The target is a bacterial EVE domain-containing protein.

Target sequence: MPTTWLCKTEPDDYSYDDLARDGKTVWDGVNNPAANINIRAMKPGDHALIYHTGNEKRIAGLARVVSAPYEDPKHPGLNGKGEIARPVVDLEPVRPAKKDLTLADIKADPRFEIDGFELVRLARLSVMPVPPEAWKLIKAGAGL

Starting nanobody, numbered sequentially: EVQLVESGGGLVQAGGSLRLSCVASGITVEESNLAWYRQPPGNERDWVATILGGLLVYADSVKGRFTVSRDNAKNTLYLQMNSLEPEDTATYYCWDNWNKIWGQGTLVTVSS

A model of the two together, with the target as the first chain:
């Protein structure tokens, strides 16, 4: 059963539209240790929800992880534990969201008060796991 | 086996319109990540537009003039090109972004 992740991006920098146009991208530019732990845990076949930050604050669409984690060519190297210091993965788009599911919608719905789903609490975490219960709610609410 | 076959190219005067077709087999156009590209004479292929589900994305140079659509019953992707300019002269290709398959292309020539 694939793990579901949520990946934040500023749509003016790189949007789901850009991902659809490109057909595949390297999910890079992450320099937060907690987010990098999550990227190192990704596996091919995992789901990746693309979340637009800024003024949109919404689930934009579904992507799929299509590589194992590897060293960012722009920031190669390992950390002190011998792990990839700046891991990246390849993502491919699957389908755009058919309905708007916003952060405000999620905050207003107590069904999203799920252990391990940190979108509301950890505003600065750009890559996070999405527990199965949260995934079911997002799939329905965003029309995925 | 995935195949994409473009048609509908031809000679058209500036300001005119033309509709291109891309008939697909081995995939369903409704569920695919498909695109139109064009290759002007002597140049590299340029992205024109992408369709994925309900998402339509266009290159800035064609916004407002070109429209992508599909007919799921005919498994066909369309490119409606309006207000054509000589700079739109190119061979137009259909592209399957998931399977990495090109069509054979159809030539569009826009005369001044």
């Amino acid at each position: 059963m694939p793990t579901t992740w949520l990946c934040k991006t500023e749509p003016d920098d790189y949007s789901y539209d850009d991902l659809a146009r490109d057909g595949k991208t390297v999910w890079d530019g992450v320099n937060n240790p907690a987010a990098n732990i999550n990227i190192r845990a990704m596996k091919p076949g995992d789901h990746a929800l693309i979340y637009h930050t800024g003024n949109e604050k919404r689930i934009a669409g579904l992507a799929r992880v299509v590589s194992a984690p590897y060293e960012d060519p722009k920031h190669p190297g390992l950390n002190g534990k011998g792990e990839i210091a700046r891991p990246v993965v390849d993502l491919e788009p699957v389908r755009p969201a058919k309905k708007d599911l916003t952060l405000a919608d999620i905050k207003a719905d107590p069904r999203f008060e799920i252990d391990g789903f940190e979108l509301v609490r950890l505003a600065r975490l750009s890559v996070m796991p999405v527990p199965p219960e949260a995934w079911k709610l997002i799939k329905a609410g965003a029309g995925l | 086996e995935v195949q994409l076959v473009e048609s509908g190219g031809g000679l058209v005067q500036a300001g005119g319109s033309l509709r291109l077709s891309c008939v697909a087999s081995g995939i369903t156009v409704e569920e695919s990540n498909l695109a139109w590209y064009r290759q002007p004479p002597g140049n590299e292929r340029d992205w024109v537009a992408t369709i994925l589900g309900g998402l339509l994305v266009y290159a800035d140079s064609v916004k407002g003039r070109f429209t992508v659509s599909r007919d799921n019953a005919k498994n066909t992707l369309y490119l409606q090109m309006n207000s054509l300019e000589p700079e739109d002269t190119a061979t137009y290709y259909c592209w399957d972004n998931w399977n990495k398959i090109w069509g054979q292309g159809t030539l569009v020539t826009v005369s001044s």

All structures and binding changes described here are computational predictions, not experimental observations.

## Round 1: T50S + N97D

With T50S + N97D, predicted binding was much weaker. The binder's T50, in CDR2, had rested against target helix residues A20 and R21, while N97, in CDR3, hydrogen-bonded to the backbone of R21. The variant could not be placed reliably. Serine lacks threonine's methyl group and aspartate lacks asparagine's hydrogen-bond donor, so either loss may have mattered.

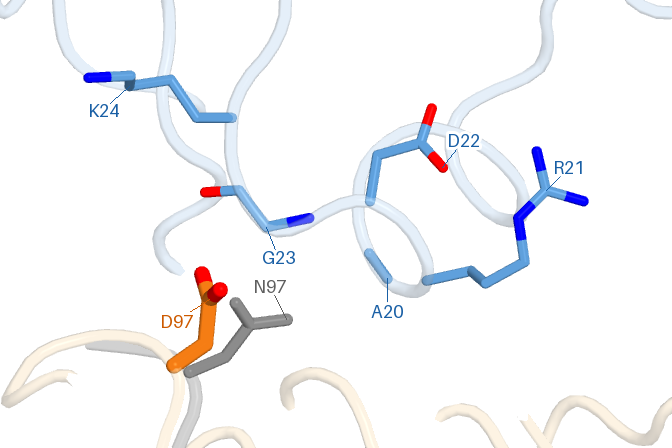
N97D overlaid on the earlier pose near target A20, R21 and G23, with the old side chain gray, the new one orange and target residues blue. In every panel, a dashed line is a polar contact in that particular model; the description keeps to bonds found in a majority of the models.

## Round 2: E31D

E31D left predicted binding essentially unchanged. Neither glutamate nor the shorter aspartate at this CDR1 position made lasting contact with the target, and the edit was not kept.

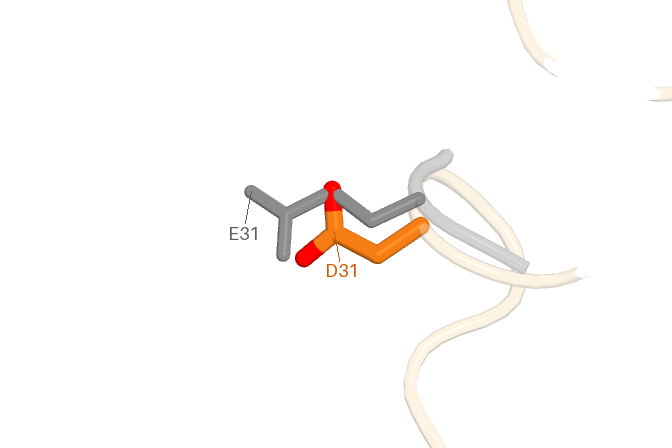
E31D, with no target residue close enough to be drawn.

## Round 3: T50N

T50N reduced predicted binding. Threonine's contact with target A20 and R21 gave way to an uncertain pose. A longer, more polar amide may fit poorly against this helix, and the starting nanobody remained the best design so far.

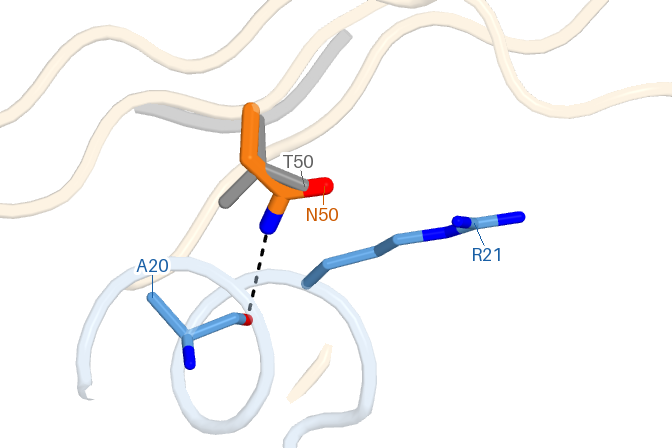
T50N beside target A20 and R21.

## Round 4: L52I + L55S

The L52I + L55S variant was predicted to bind far more weakly. In CDR2, L52 had lain against target P93, V94 and P96, and L55 against Y16, D17 and P96. No dependable pose remained. Isoleucine branches closer to the backbone and serine removes most of a nonpolar side chain, so either could have disturbed this largely hydrophobic patch.

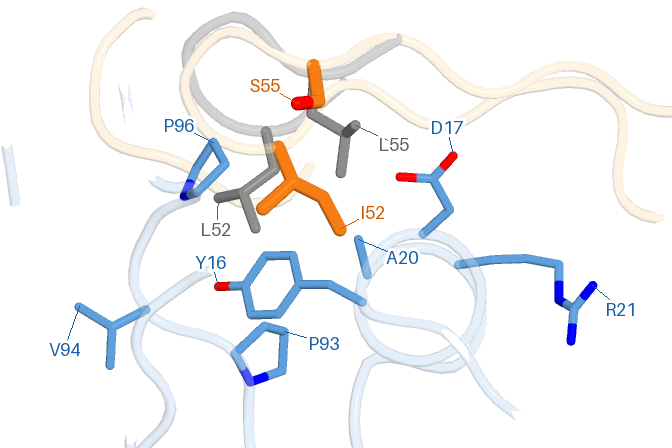
L52I + L55S overlaid on the earlier pose near target Y16, D17, P93, V94 and P96.

## Round 5: T50Q

Predicted binding fell sharply with T50Q, which was also discarded. The binder lost its defined position against target A20 and R21. Glutamine is longer still than asparagine, suggesting that space at this site is limited.

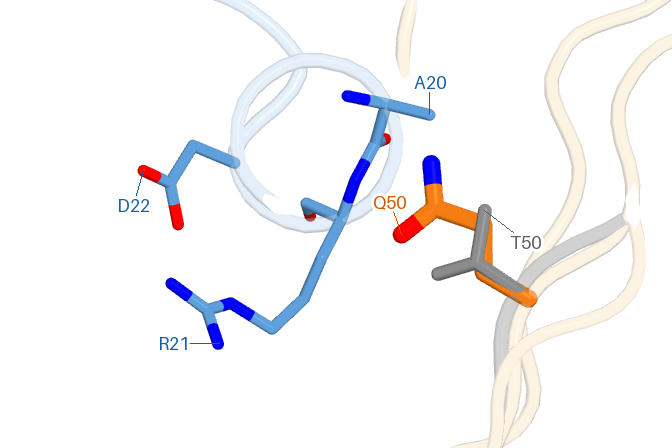
T50Q overlaid on the earlier pose near target A20, R21 and D22.

## Round 6: G54D + W98Y

G54D + W98Y improved predicted binding and became the best design so far. In CDR3, W98 had leaned on target V94, whereas Y98 hydrogen-bonded to the backbone of P93 and V94. In CDR2, G54 had only grazed target P96, and D54 brushed both P96 and the target's K98. The binder's N97 lost its hydrogen bond to target R21.

Tyrosine's hydroxyl suits exposed backbone groups, and an aspartate near a lysine may add some attraction, but the gain could not be assigned to either edit.

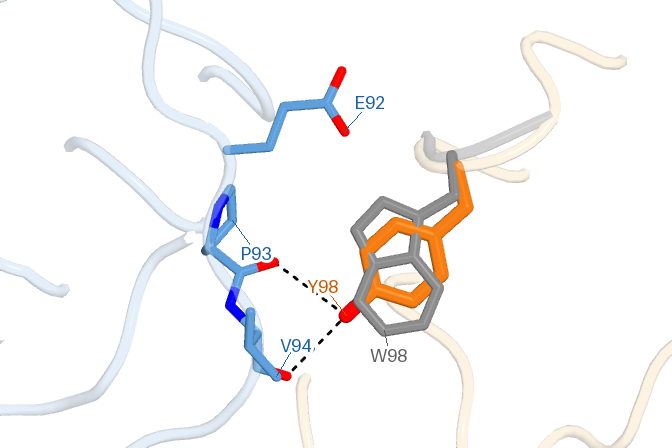
W98Y beside target E92, P93 and V94.

## Round 7: T50H + L52E

Adding T50H + L52E made predicted binding much weaker than in the best design so far. The binder's T50 had contacted target A20, and L52 the strand from P93 to P96. With a bulky ring at one site and a charge at the other, both plausible misfits, no reliable pose was found.

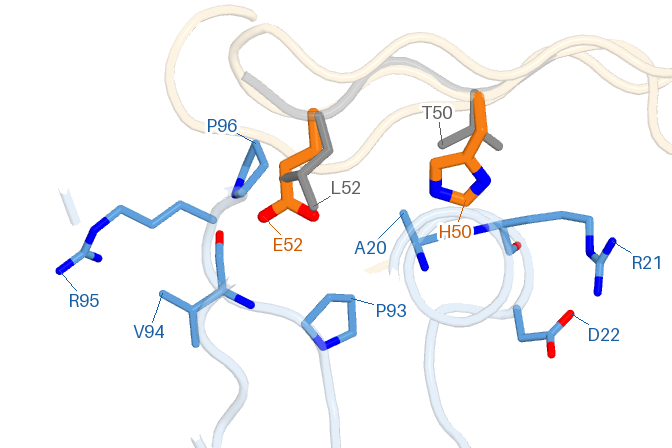
T50H + L52E overlaid on the earlier pose near target A20, R21 and P93 to P96.

## Round 8: E31D

Tried on the new background, E31D again left predicted binding about the same and was dropped. The binder's residue 31 still had no steady partner. Its Y98 lost the hydrogen bond to target V94, hinting that this bond contributed little.

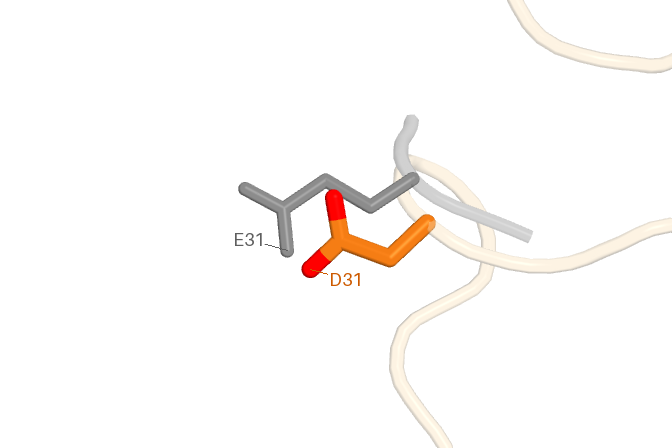
E31D, again with no target residue near enough to show.

## Round 9: N33L + Y98W

Predicted binding was stronger with N33L + Y98W, which became the best design so far. In CDR1, N33 had hydrogen-bonded to the backbone of target A20; L33 instead settled against P93. The restored W98 kept a hydrogen bond to the P93 backbone, as tyrosine had, and lay against V94.

Leucine on a proline ring is a natural nonpolar pairing and may have outweighed the lost bond, although tryptophan could share the credit. The design now differed from the start by N33L + G54D.

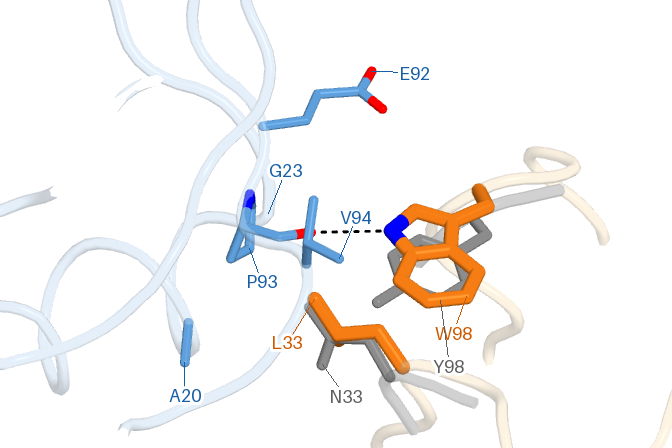
N33L + Y98W near target A20, E92, P93 and V94.

## Round 10: L33V + L55K

L33V + L55K greatly reduced predicted binding. The binder's L33 had touched target P93, and L55 had covered Y16 and P96, but the variant's placement was uncertain. Valine shortened one nonpolar side chain, while lysine brought a charge to an aromatic and proline surface. This round alone could not separate their effects.

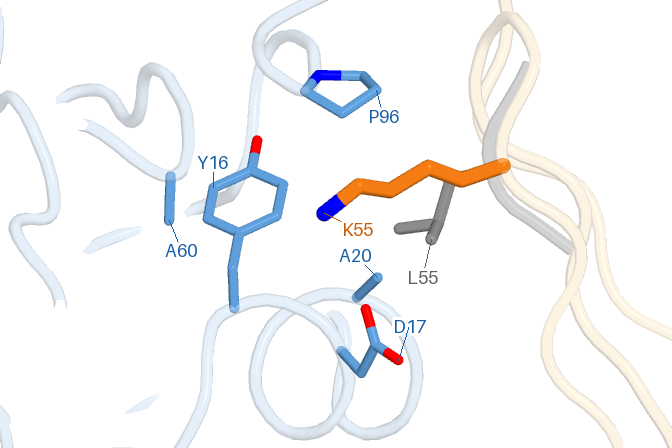
L55K overlaid on the earlier pose near target Y16, D17 and P96.

## Round 11: L52F

With L52F, the nanobody was predicted to bind much more weakly. Leucine had fitted along target P93 to P96, and phenylalanine yielded no trustworthy pose. Hydrophobicity alone was apparently insufficient, perhaps because the rigid ring was too large.

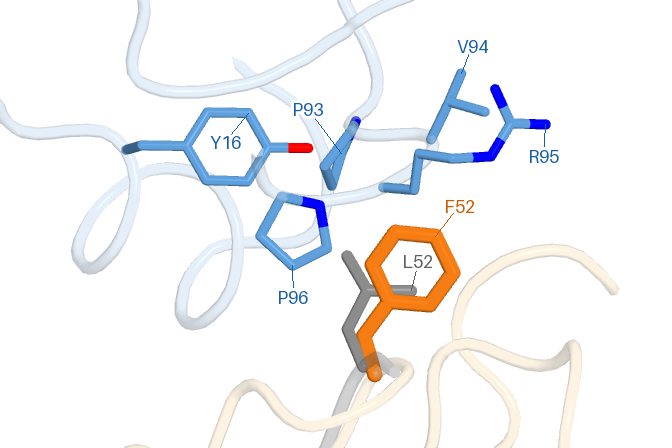
L52F overlaid on the earlier pose near target Y16 and P93 to P96.

## Round 12: T50L

T50L brought a large drop in predicted binding and left the pose unresolved. The binder's T50 touched target A20 and R21 only lightly in the best design so far, so lost contact hardly explains the size of the drop. Like asparagine and glutamine, leucine is bigger than threonine, which points to crowding.

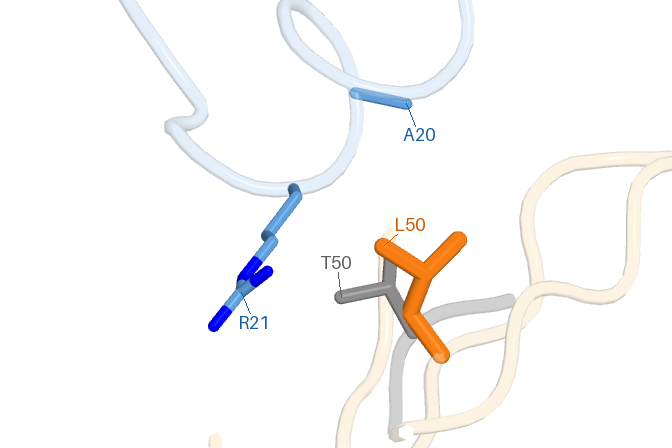
T50L beside target A20 and R21.

## Round 13: L52E

L52E on its own made predicted binding far weaker. Leucine's fit along target P93 to P96 was replaced by no clear binding arrangement. Even with target R95 nearby, a carboxylate was probably costly to bury against prolines and valine. This edit could have accounted for round 7 without T50H.

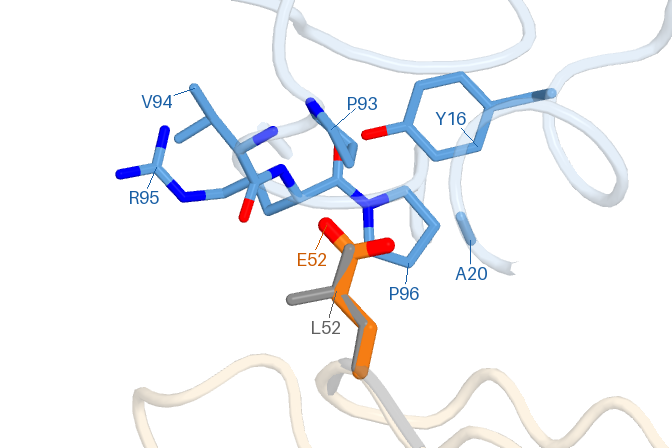
L52E overlaid on the earlier pose near target Y16 and P93 to P96.

## Round 14: L33V + L52F

Predicted binding was strongly reduced by L33V + L52F. Both binder leucines had contacted target P93, with L52 extending to P96, and the variant could not be positioned with confidence. Since L52F had been as damaging alone, the result said little about valine.

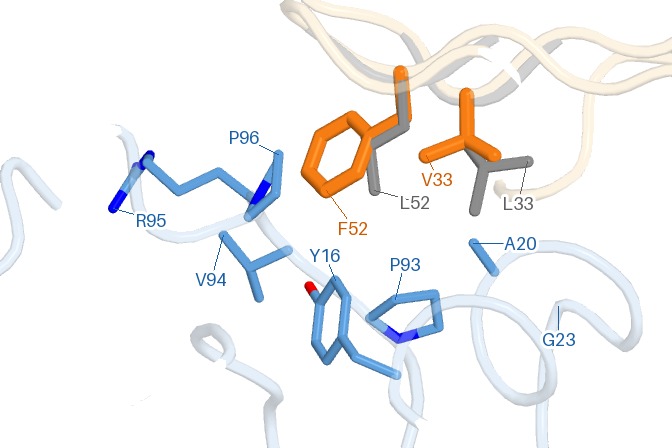
L33V + L52F overlaid on the earlier pose near target A20 and P93 to P96.

## Round 15: L33V

L33V alone improved predicted binding and was kept. Valine preserved the contact with target P93 while the surrounding interface shifted. The binder's T50 gained a hydrogen bond to the backbone of target A20, and L52 released V94. Its W98 left target P93 and V94 and made contact with R64.

The smaller side chain may have let the binder settle closer to the helix. The result also implicated the partner edits, L55K and L52F, in the losses of rounds 10 and 14.

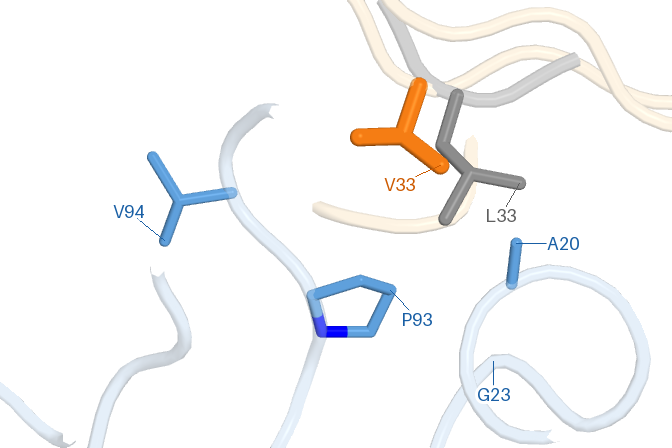
L33V near target A20, G23, P93 and V94.

## The resulting design

The best design overall carried N33V + G54D. It was predicted to bind far more tightly than the starting nanobody, with a confidently modelled interface.

Final sequence: EVQLVESGGGLVQAGGSLRLSCVASGITVEESVLAWYRQPPGNERDWVATILGDLLVYADSVKGRFTVSRDNAKNTLYLQMNSLEPEDTATYYCWDNWNKIWGQGTLVTVSS

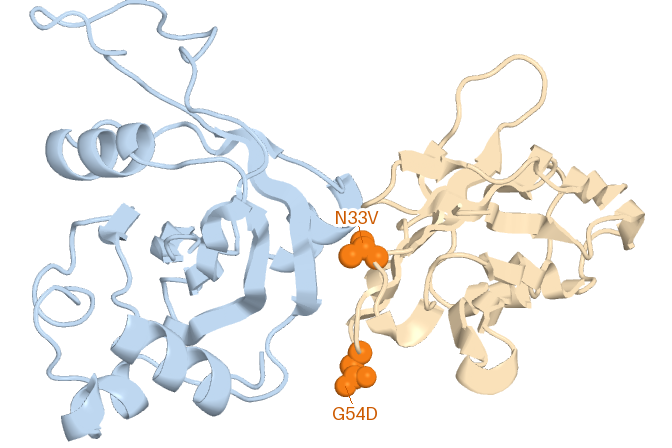
The final complex, with the target pale blue, the binder pale orange and side chains that differ from the start as orange spheres.

## What this target wants

The predictions favor nonpolar side chains of modest size over the target's Y16, P93 and P96. The binder's V33 met P93, L52 touched all three, and L55 covered Y16 and P96. Valine was preferred to leucine at 33, and leucine to phenylalanine or glutamate at 52. Leucine also looks safest at 55, though its replacements were tested only in pairs.

Against the target helix, the predictions favor a compact threonine at binder position 50, contacting A20 and hydrogen-bonding to its backbone. Framework W47 and CDR2 V57 flanked it, resting on target R21 and D17. In CDR3, N97 hydrogen-bonded to the backbone of target G23, W98 lay against R64 and V66, and K100 formed a salt bridge with E92. Of these five supporting positions, only 97 and 98 were varied, and never alone. D54 was compatible with improved predicted binding, though its own contribution was not isolated, and E31D made no appreciable difference.

The edits to avoid, by these predictions, are larger side chains at binder position 50, an aromatic ring or negative charge at 52, and probably a lysine at 55.